# A nanobody against a STAS-like domain

The binder covered a patch of helices, strands and a short loop on the STAS-like domain-containing protein of Desulfovirgula thermocuniculi. This surface combined hydrophobic side chains with several arginines and accessible backbone groups.

Target sequence: MRLFLGRYGPCLAGRALGREVRERIRETLAGSDRVILDFGGVEVASHGFCDEAFGKLAQEMGFSAFKRAVRFSNCSEDVAAVVRYALRERSRAVEGV

Starting nanobody: QVKLEESGGGLVQAGGSLRLSCAASGRDVSIGAAGWFRQTPGKERELVAAINGDGSRTHYADSVKGRFTISRDNAKSTVYLQMNSLKPEDTAVYYCAAKDIIWETIYWGPGTQVTVSS

Numbering runs sequentially along each chain and follows no antibody scheme. All structures were predicted, and every verdict on binding was computed from their interfaces, not measured.

At the start, the binder's CDR1 lay against the strands and loop, CDR2 reached the target's Glu77, and CDR3 rested mainly on the helices. Each round applied script-chosen mutations to the reference, meaning the best design so far, and was judged against it.

## Round 1: E104D

The binder's Glu104, in CDR3, rested against the target's Arg84. Shortening it to aspartate was predicted to be harmful. Asp104 kept the charge but made no lasting contact, which suggests that the acid needed the extra reach of glutamate.

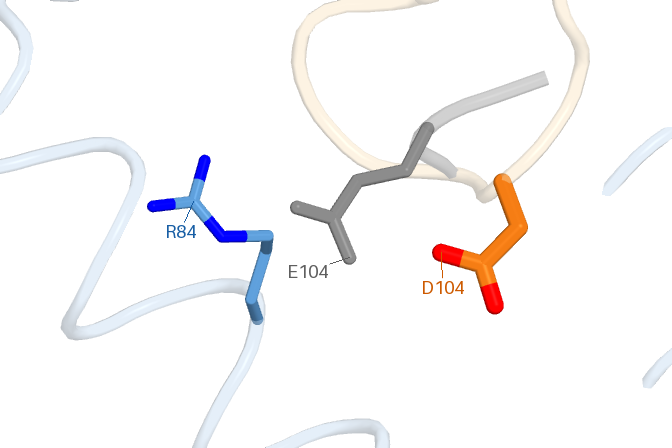
E104D beside the target's Arg84, with the old side chain gray, the new one orange and the target blue. The close-ups each come from a single predicted structure, whose polar contacts are dashed; only those that persist from model to model count as bonds in the text.

## Round 2: I101Y

Tyrosine replaced CDR3's Ile101, which touched the target's Cys75 and Ala80 and made a backbone hydrogen bond to Arg84. The prediction was harmful. The backbone bond survived and the binder's Ile102 gained contact with Arg84, but Tyr101 lost the packing, perhaps because its ring fitted poorly beside the target's Ala80.

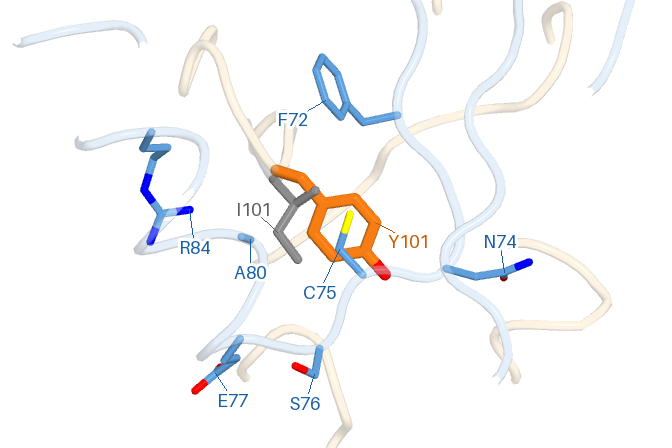
I101Y near the target's Cys75, Ala80 and Arg84.

## Round 3: I102Y and W103E

In CDR3, Ile102 nestled against the target's Phe72, Ala80 and Val83, while Trp103 covered Phe66, Lys67 and Leu87. Replacing both was predicted to be very harmful. The nanobody could no longer be placed reliably. Crowding by tyrosine or a charge on hydrophobic surface could each have been responsible.

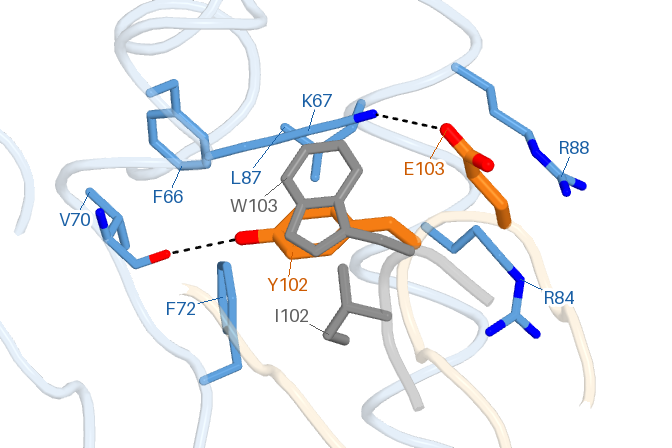
I102Y and W103E among the target's Phe66, Lys67, Phe72 and Leu87.

## Round 4: G53S and I102L

CDR2's Gly53 hydrogen-bonded through its backbone to the target's Glu77, and the binder's Ile102 sat against Phe72, Ala80 and Val83. These modest substitutions came out as strongly harmful in the prediction, leaving no dependable pose. Leucine branches differently from isoleucine and may have fitted badly, although the serine could also have contributed.

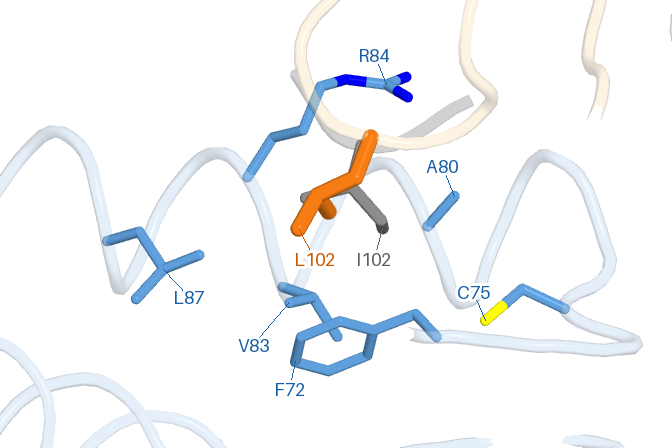
I102L beside the target's Phe72, Ala80 and Val83.

## Round 5: D28N

This mutation removed the charge from CDR1's Asp28, which leaned on the target's Ile36. It was predicted to be harmful. The pose shifted, leaving Asn28 only grazing the target's Arg34, Lys67, Arg68 and Arg71, while the binder's Ile101 met Phe72. The acid had probably helped position CDR1 on this basic surface.

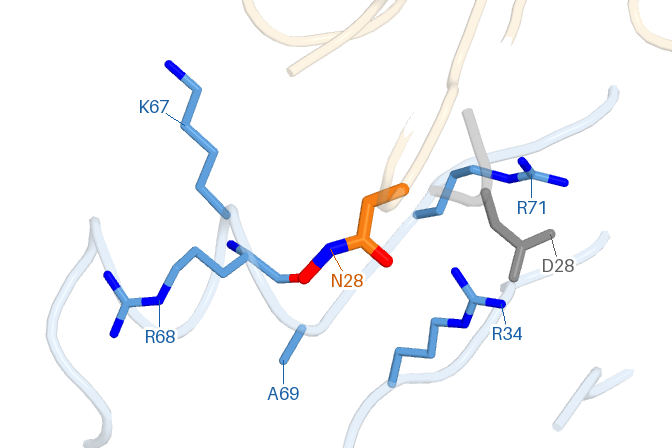
D28N near the target's Arg34, Lys67, Arg68 and Arg71, with the old binder overlaid on the new pose.

## Round 6: S30H and I102F

Rings replaced CDR1's Ser30, hydrogen-bonded to the backbone of the target's Asn74, and CDR3's Ile102, seated against Phe72, Ala80 and Val83. The predicted effect was severely harmful, and no convincing complex formed. Either ring might have been too bulky. The starting design remained the reference.

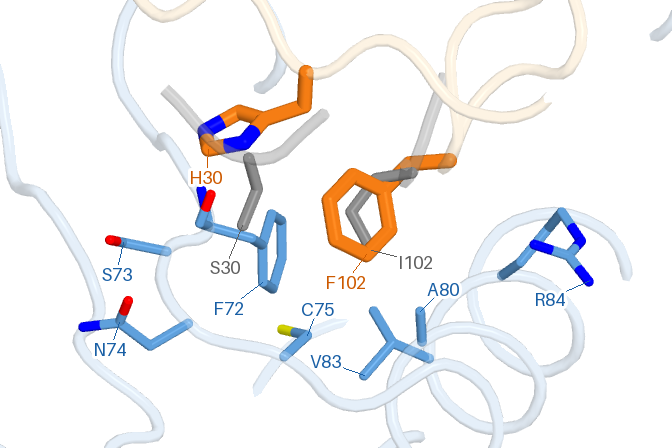
S30H and I102F with the target's Phe72, Asn74, Ala80 and Val83.

## Round 7: G53Q, I101Q and T105S

The binder's Gly53 bonded to the target's Glu77, Ile101 contacted Cys75, Ala80 and Arg84, and CDR3's Thr105 brushed Lys67. Together the mutations were predicted to be helpful, and all three entered the reference.

Gln53 lay against the target's Glu77. Gln101 kept the Ala80 and Arg84 contacts and hydrogen-bonded to the Cys75 backbone. Ser105 stayed marginal, while the binder's Trp103 also reached Phe63. The long, polar glutamines plausibly suited the edge of the target's loop, but no mutation was tested alone.

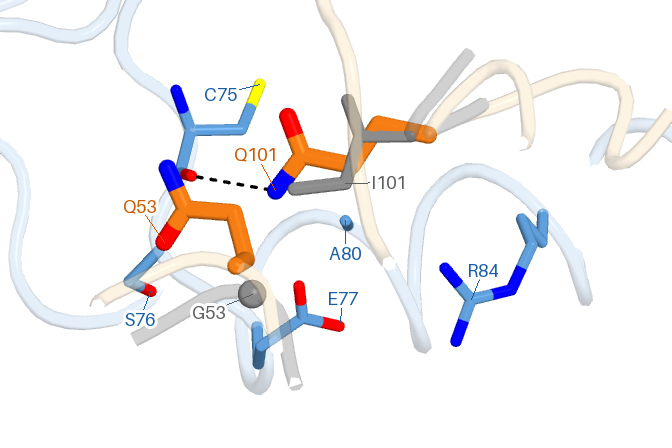
G53Q and I101Q near the target's Cys75, Glu77, Ala80 and Arg84.

## Round 8: D28N and S30M

In the new reference, the binder's Asp28 formed a salt bridge with the target's Arg2 and touched Ile36, while Ser30 skimmed Phe72 and Ser73. Changing both was predicted to be very harmful.

Asn28 still touched the target's Ile36 but held Arg2 by only a hydrogen bond. Met30 settled against Phe72, Ser73 and Cys75, and the binder's Gln53 bonded to the Cys75 backbone. Losing the charge pair may have outweighed these additions, or methionine carried its own cost.

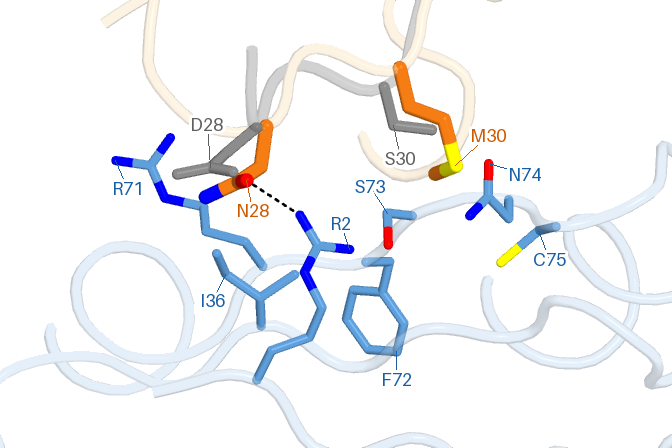
D28N and S30M with the target's Arg2, Ile36, Phe72 and Cys75.

## Round 9: Q53S, I102V and E104D

The binder's Gln53 touched the target's Glu77, Ile102 occupied the patch around Val83, and Glu104 now formed salt bridges with Arg84 and Arg88. Shortening all three was strongly harmful by prediction, with no trustworthy pose. Lost reach was a plausible cause, consistent with E104D alone, though the blame could not be divided.

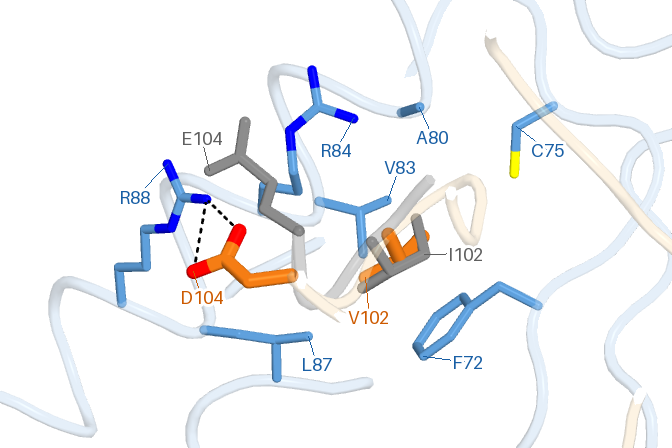
I102V and E104D near the target's Phe72, Val83, Arg84 and Arg88.

## Round 10: D28W and G32N

Within CDR1, Asp28 engaged the target's Arg2 and Ile36, whereas Gly32 had no regular partner. The pair of mutations was predicted to be very harmful. Trp28 made no stable contact, and Asn32 only grazed the target's Arg84. Removing the acid probably contributed, and replacing a flexible glycine may also have strained CDR1.

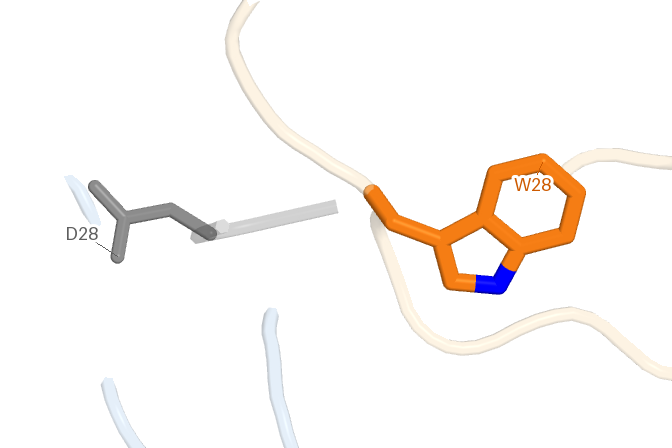
D28W with the old binder overlaid on the new pose and no target residue near enough to draw.

## Round 11: D28W, W103F and E104D

The binder's Asp28 paired with the target's Arg2, Trp103 covered Phe63, Phe66, Lys67 and Leu87, and Glu104 paired with Arg84 and Arg88. The modelled effect was severely harmful. No reliable placement emerged, possibly because the aromatic surface shrank while both sets of salt bridges were disturbed.

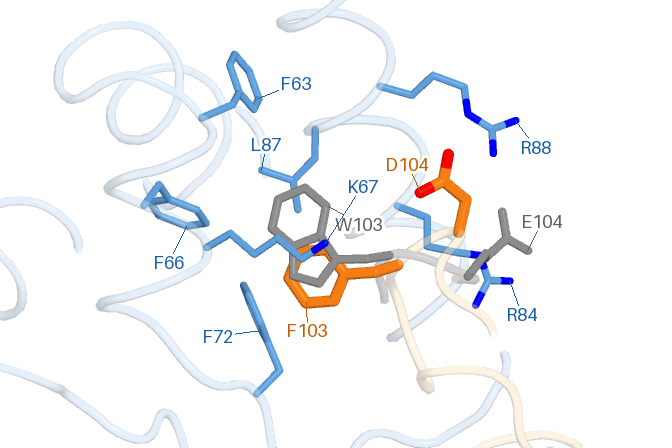
W103F and E104D near the target's Phe66, Leu87, Arg84 and Arg88, with the variant overlaid on the earlier pose.

## Round 12: S30R

Arginine replaced the binder's Ser30, which only lightly touched the target's Phe72 and Ser73. This was predicted to be harmful. Arg30 found no consistent partner, although the binder's Gln53 gained a bond to the Cys75 backbone. A long, positive side chain probably suited this arginine-rich surface poorly.

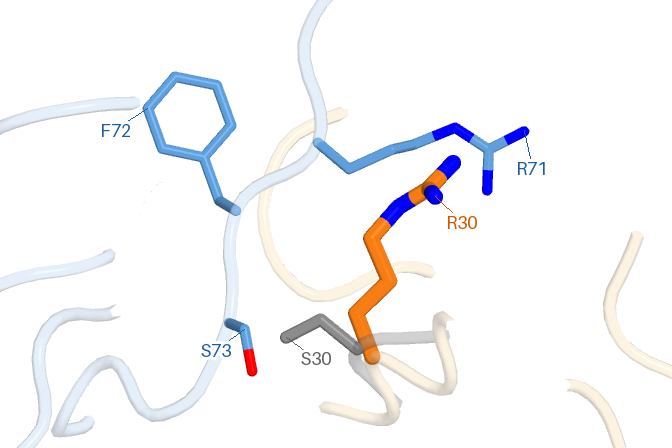
S30R beside the target's Arg71, Phe72 and Ser73.

## Round 13: S30T, I102L and E104S

The binder's Ser30 skimmed the target's Phe72 and Ser73, Ile102 met Phe72, Ala80 and Val83, and Glu104 bridged to Arg84 and Arg88. Prediction rated the combination very harmful, and its pose was unresolved. Leucine at 102 was again a suspect, but so were the lost charge and the branched threonine.

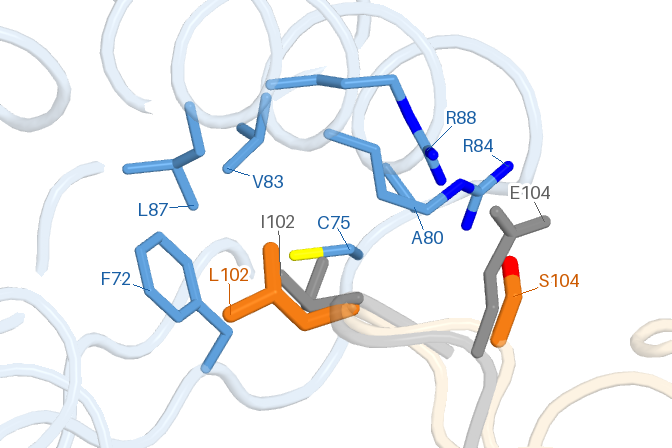
I102L and E104S among the target's Phe72, Val83, Arg84 and Arg88.

## Round 14: D28T and S30N

CDR1's Asp28 held the target's Arg2 and Ile36, and Ser30 lay loosely by Phe72 and Ser73. Their replacement was predicted to be harmful.

Thr28 scarcely reached the target's Arg2 and Ser73. Asn30 pressed against Ser73 and Asn74 and bonded to the backbones of Asn74 and Cys75, while the binder's Arg27 met the target's Arg34. These gains may have only partly repaid the lost salt bridge.

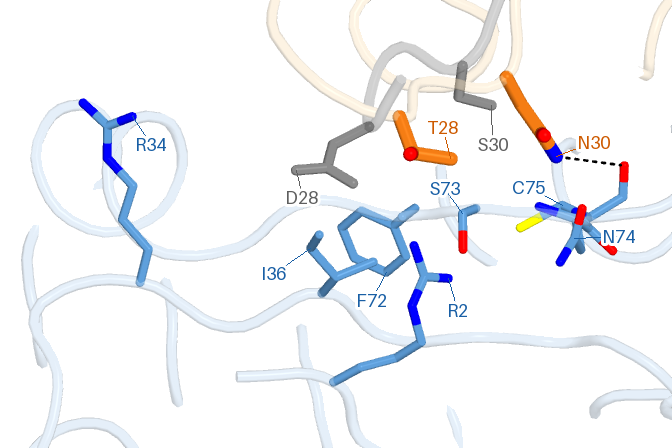
D28T and S30N with the target's Arg2, Ser73, Asn74 and Cys75.

## Round 15: D100E and Q101L

In CDR3, Asp100 had no persistent contact, while Gln101 touched the target's Ala80 and bonded to Cys75 and Arg84. The mutations were predicted to be helpful, and both were carried forward.

Glu100 also lacked a partner. Leu101 gave up the Cys75 bond, lay against the target's Glu77 and Ala80, and kept its backbone bond to Arg84. The binder's Ser30 gained hydrogen bonds to the backbones of Phe72, Asn74 and Cys75, while Trp103 left Phe63. Leucine may have let CDR1 settle closer, though an indirect effect of Glu100 could not be excluded.

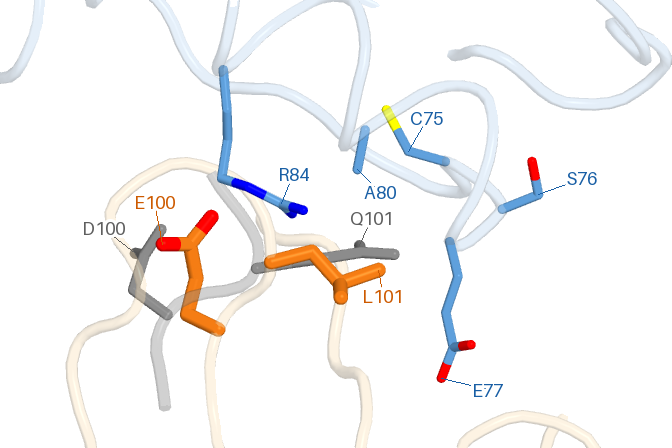
D100E and Q101L with the target's Cys75, Glu77, Ala80 and Arg84.

## Round 16: A34M

The binder's Ala34, in CDR1, made no sustained contact with the target. Methionine there was predicted to be helpful and joined the reference. Met34 made none either, so its contacts did not explain the gain. It may have supported the binding loops from within the nanobody.

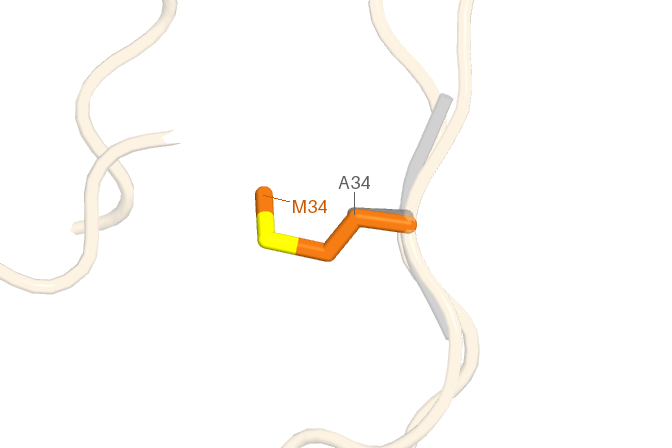
A34M, with no target residue near enough to draw.

## Round 17: S30D, Q53G and L101I

The binder's Ser30 bonded to the target's backbone at Phe72, Asn74 and Cys75, Gln53 engaged Cys75 through Glu77, and Leu101 contacted Glu77, Ala80 and Arg84. Introducing aspartate while restoring two starting residues was predicted to be very harmful, so the reference stood.

Asp30 merely brushed the target's Phe72, Gly53 kept only its backbone bond to Glu77, and Ile101 lost contact with Glu77. The binder's Arg27 lost a backbone bond to Arg2 and approached the target's Arg34, while the binder's Asp54 neared Glu77. Lost hydrogen bonds and like-charge repulsion probably both contributed.

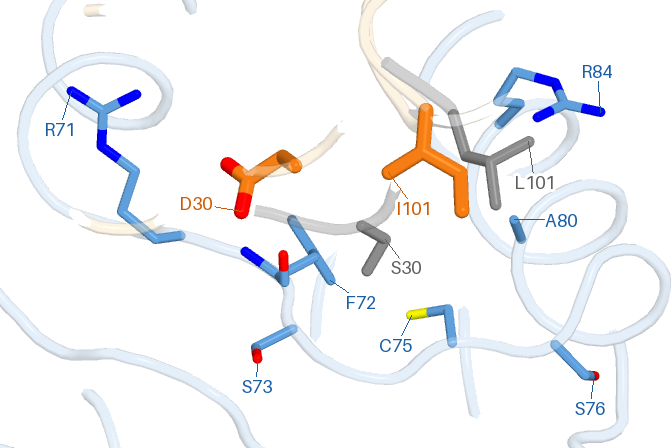
S30D and L101I near the target's Phe72, Cys75, Ala80 and Arg84.

## The resulting design

The best design came from round 16 and carried A34M, G53Q, D100E, I101L and T105S. It was predicted to be far better than the start, and its interface was modelled with confidence.

Final nanobody: QVKLEESGGGLVQAGGSLRLSCAASGRDVSIGAMGWFRQTPGKERELVAAINQDGSRTHYADSVKGRFTISRDNAKSTVYLQMNSLKPEDTAVYYCAAKELIWESIYWGPGTQVTVSS

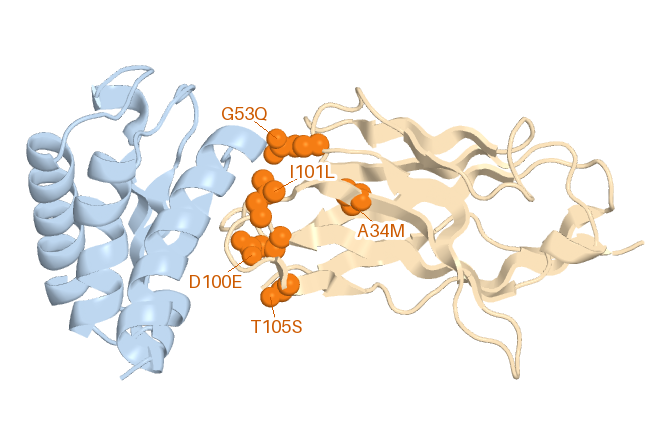
The final complex, with the target pale blue, the binder pale orange and side chains that differ from the start as orange spheres.

## What this target wants

The predictions favored a hydrophobic CDR3 centre, with Ile102 on the target's Phe72, Ala80 and Val83, and Trp103 across Phe66, Lys67 and Leu87. Every variant altering either lost a reliable pose, although each also carried other mutations. Beside them, binder position 101 accommodated leucine or glutamine in helpful combinations, and position 104 favored a glutamate long enough to reach the target's Arg84.

Along the strands and loop, the predictions favored polar partners. The binder's Asp28 supplied an acid for the target's arginines, pairing with Arg71 in the final model. The small hydroxyl of Ser30 and the longer amide of Gln53 suited the target's exposed backbone between Phe72 and Glu77. Away from the interface, the binder's Met34 was also worth keeping.

The predictions argued against removing the acid at binder position 28, putting bulk or charge at 30, placing tyrosine at 101, disturbing 102 or 103, and shortening 104.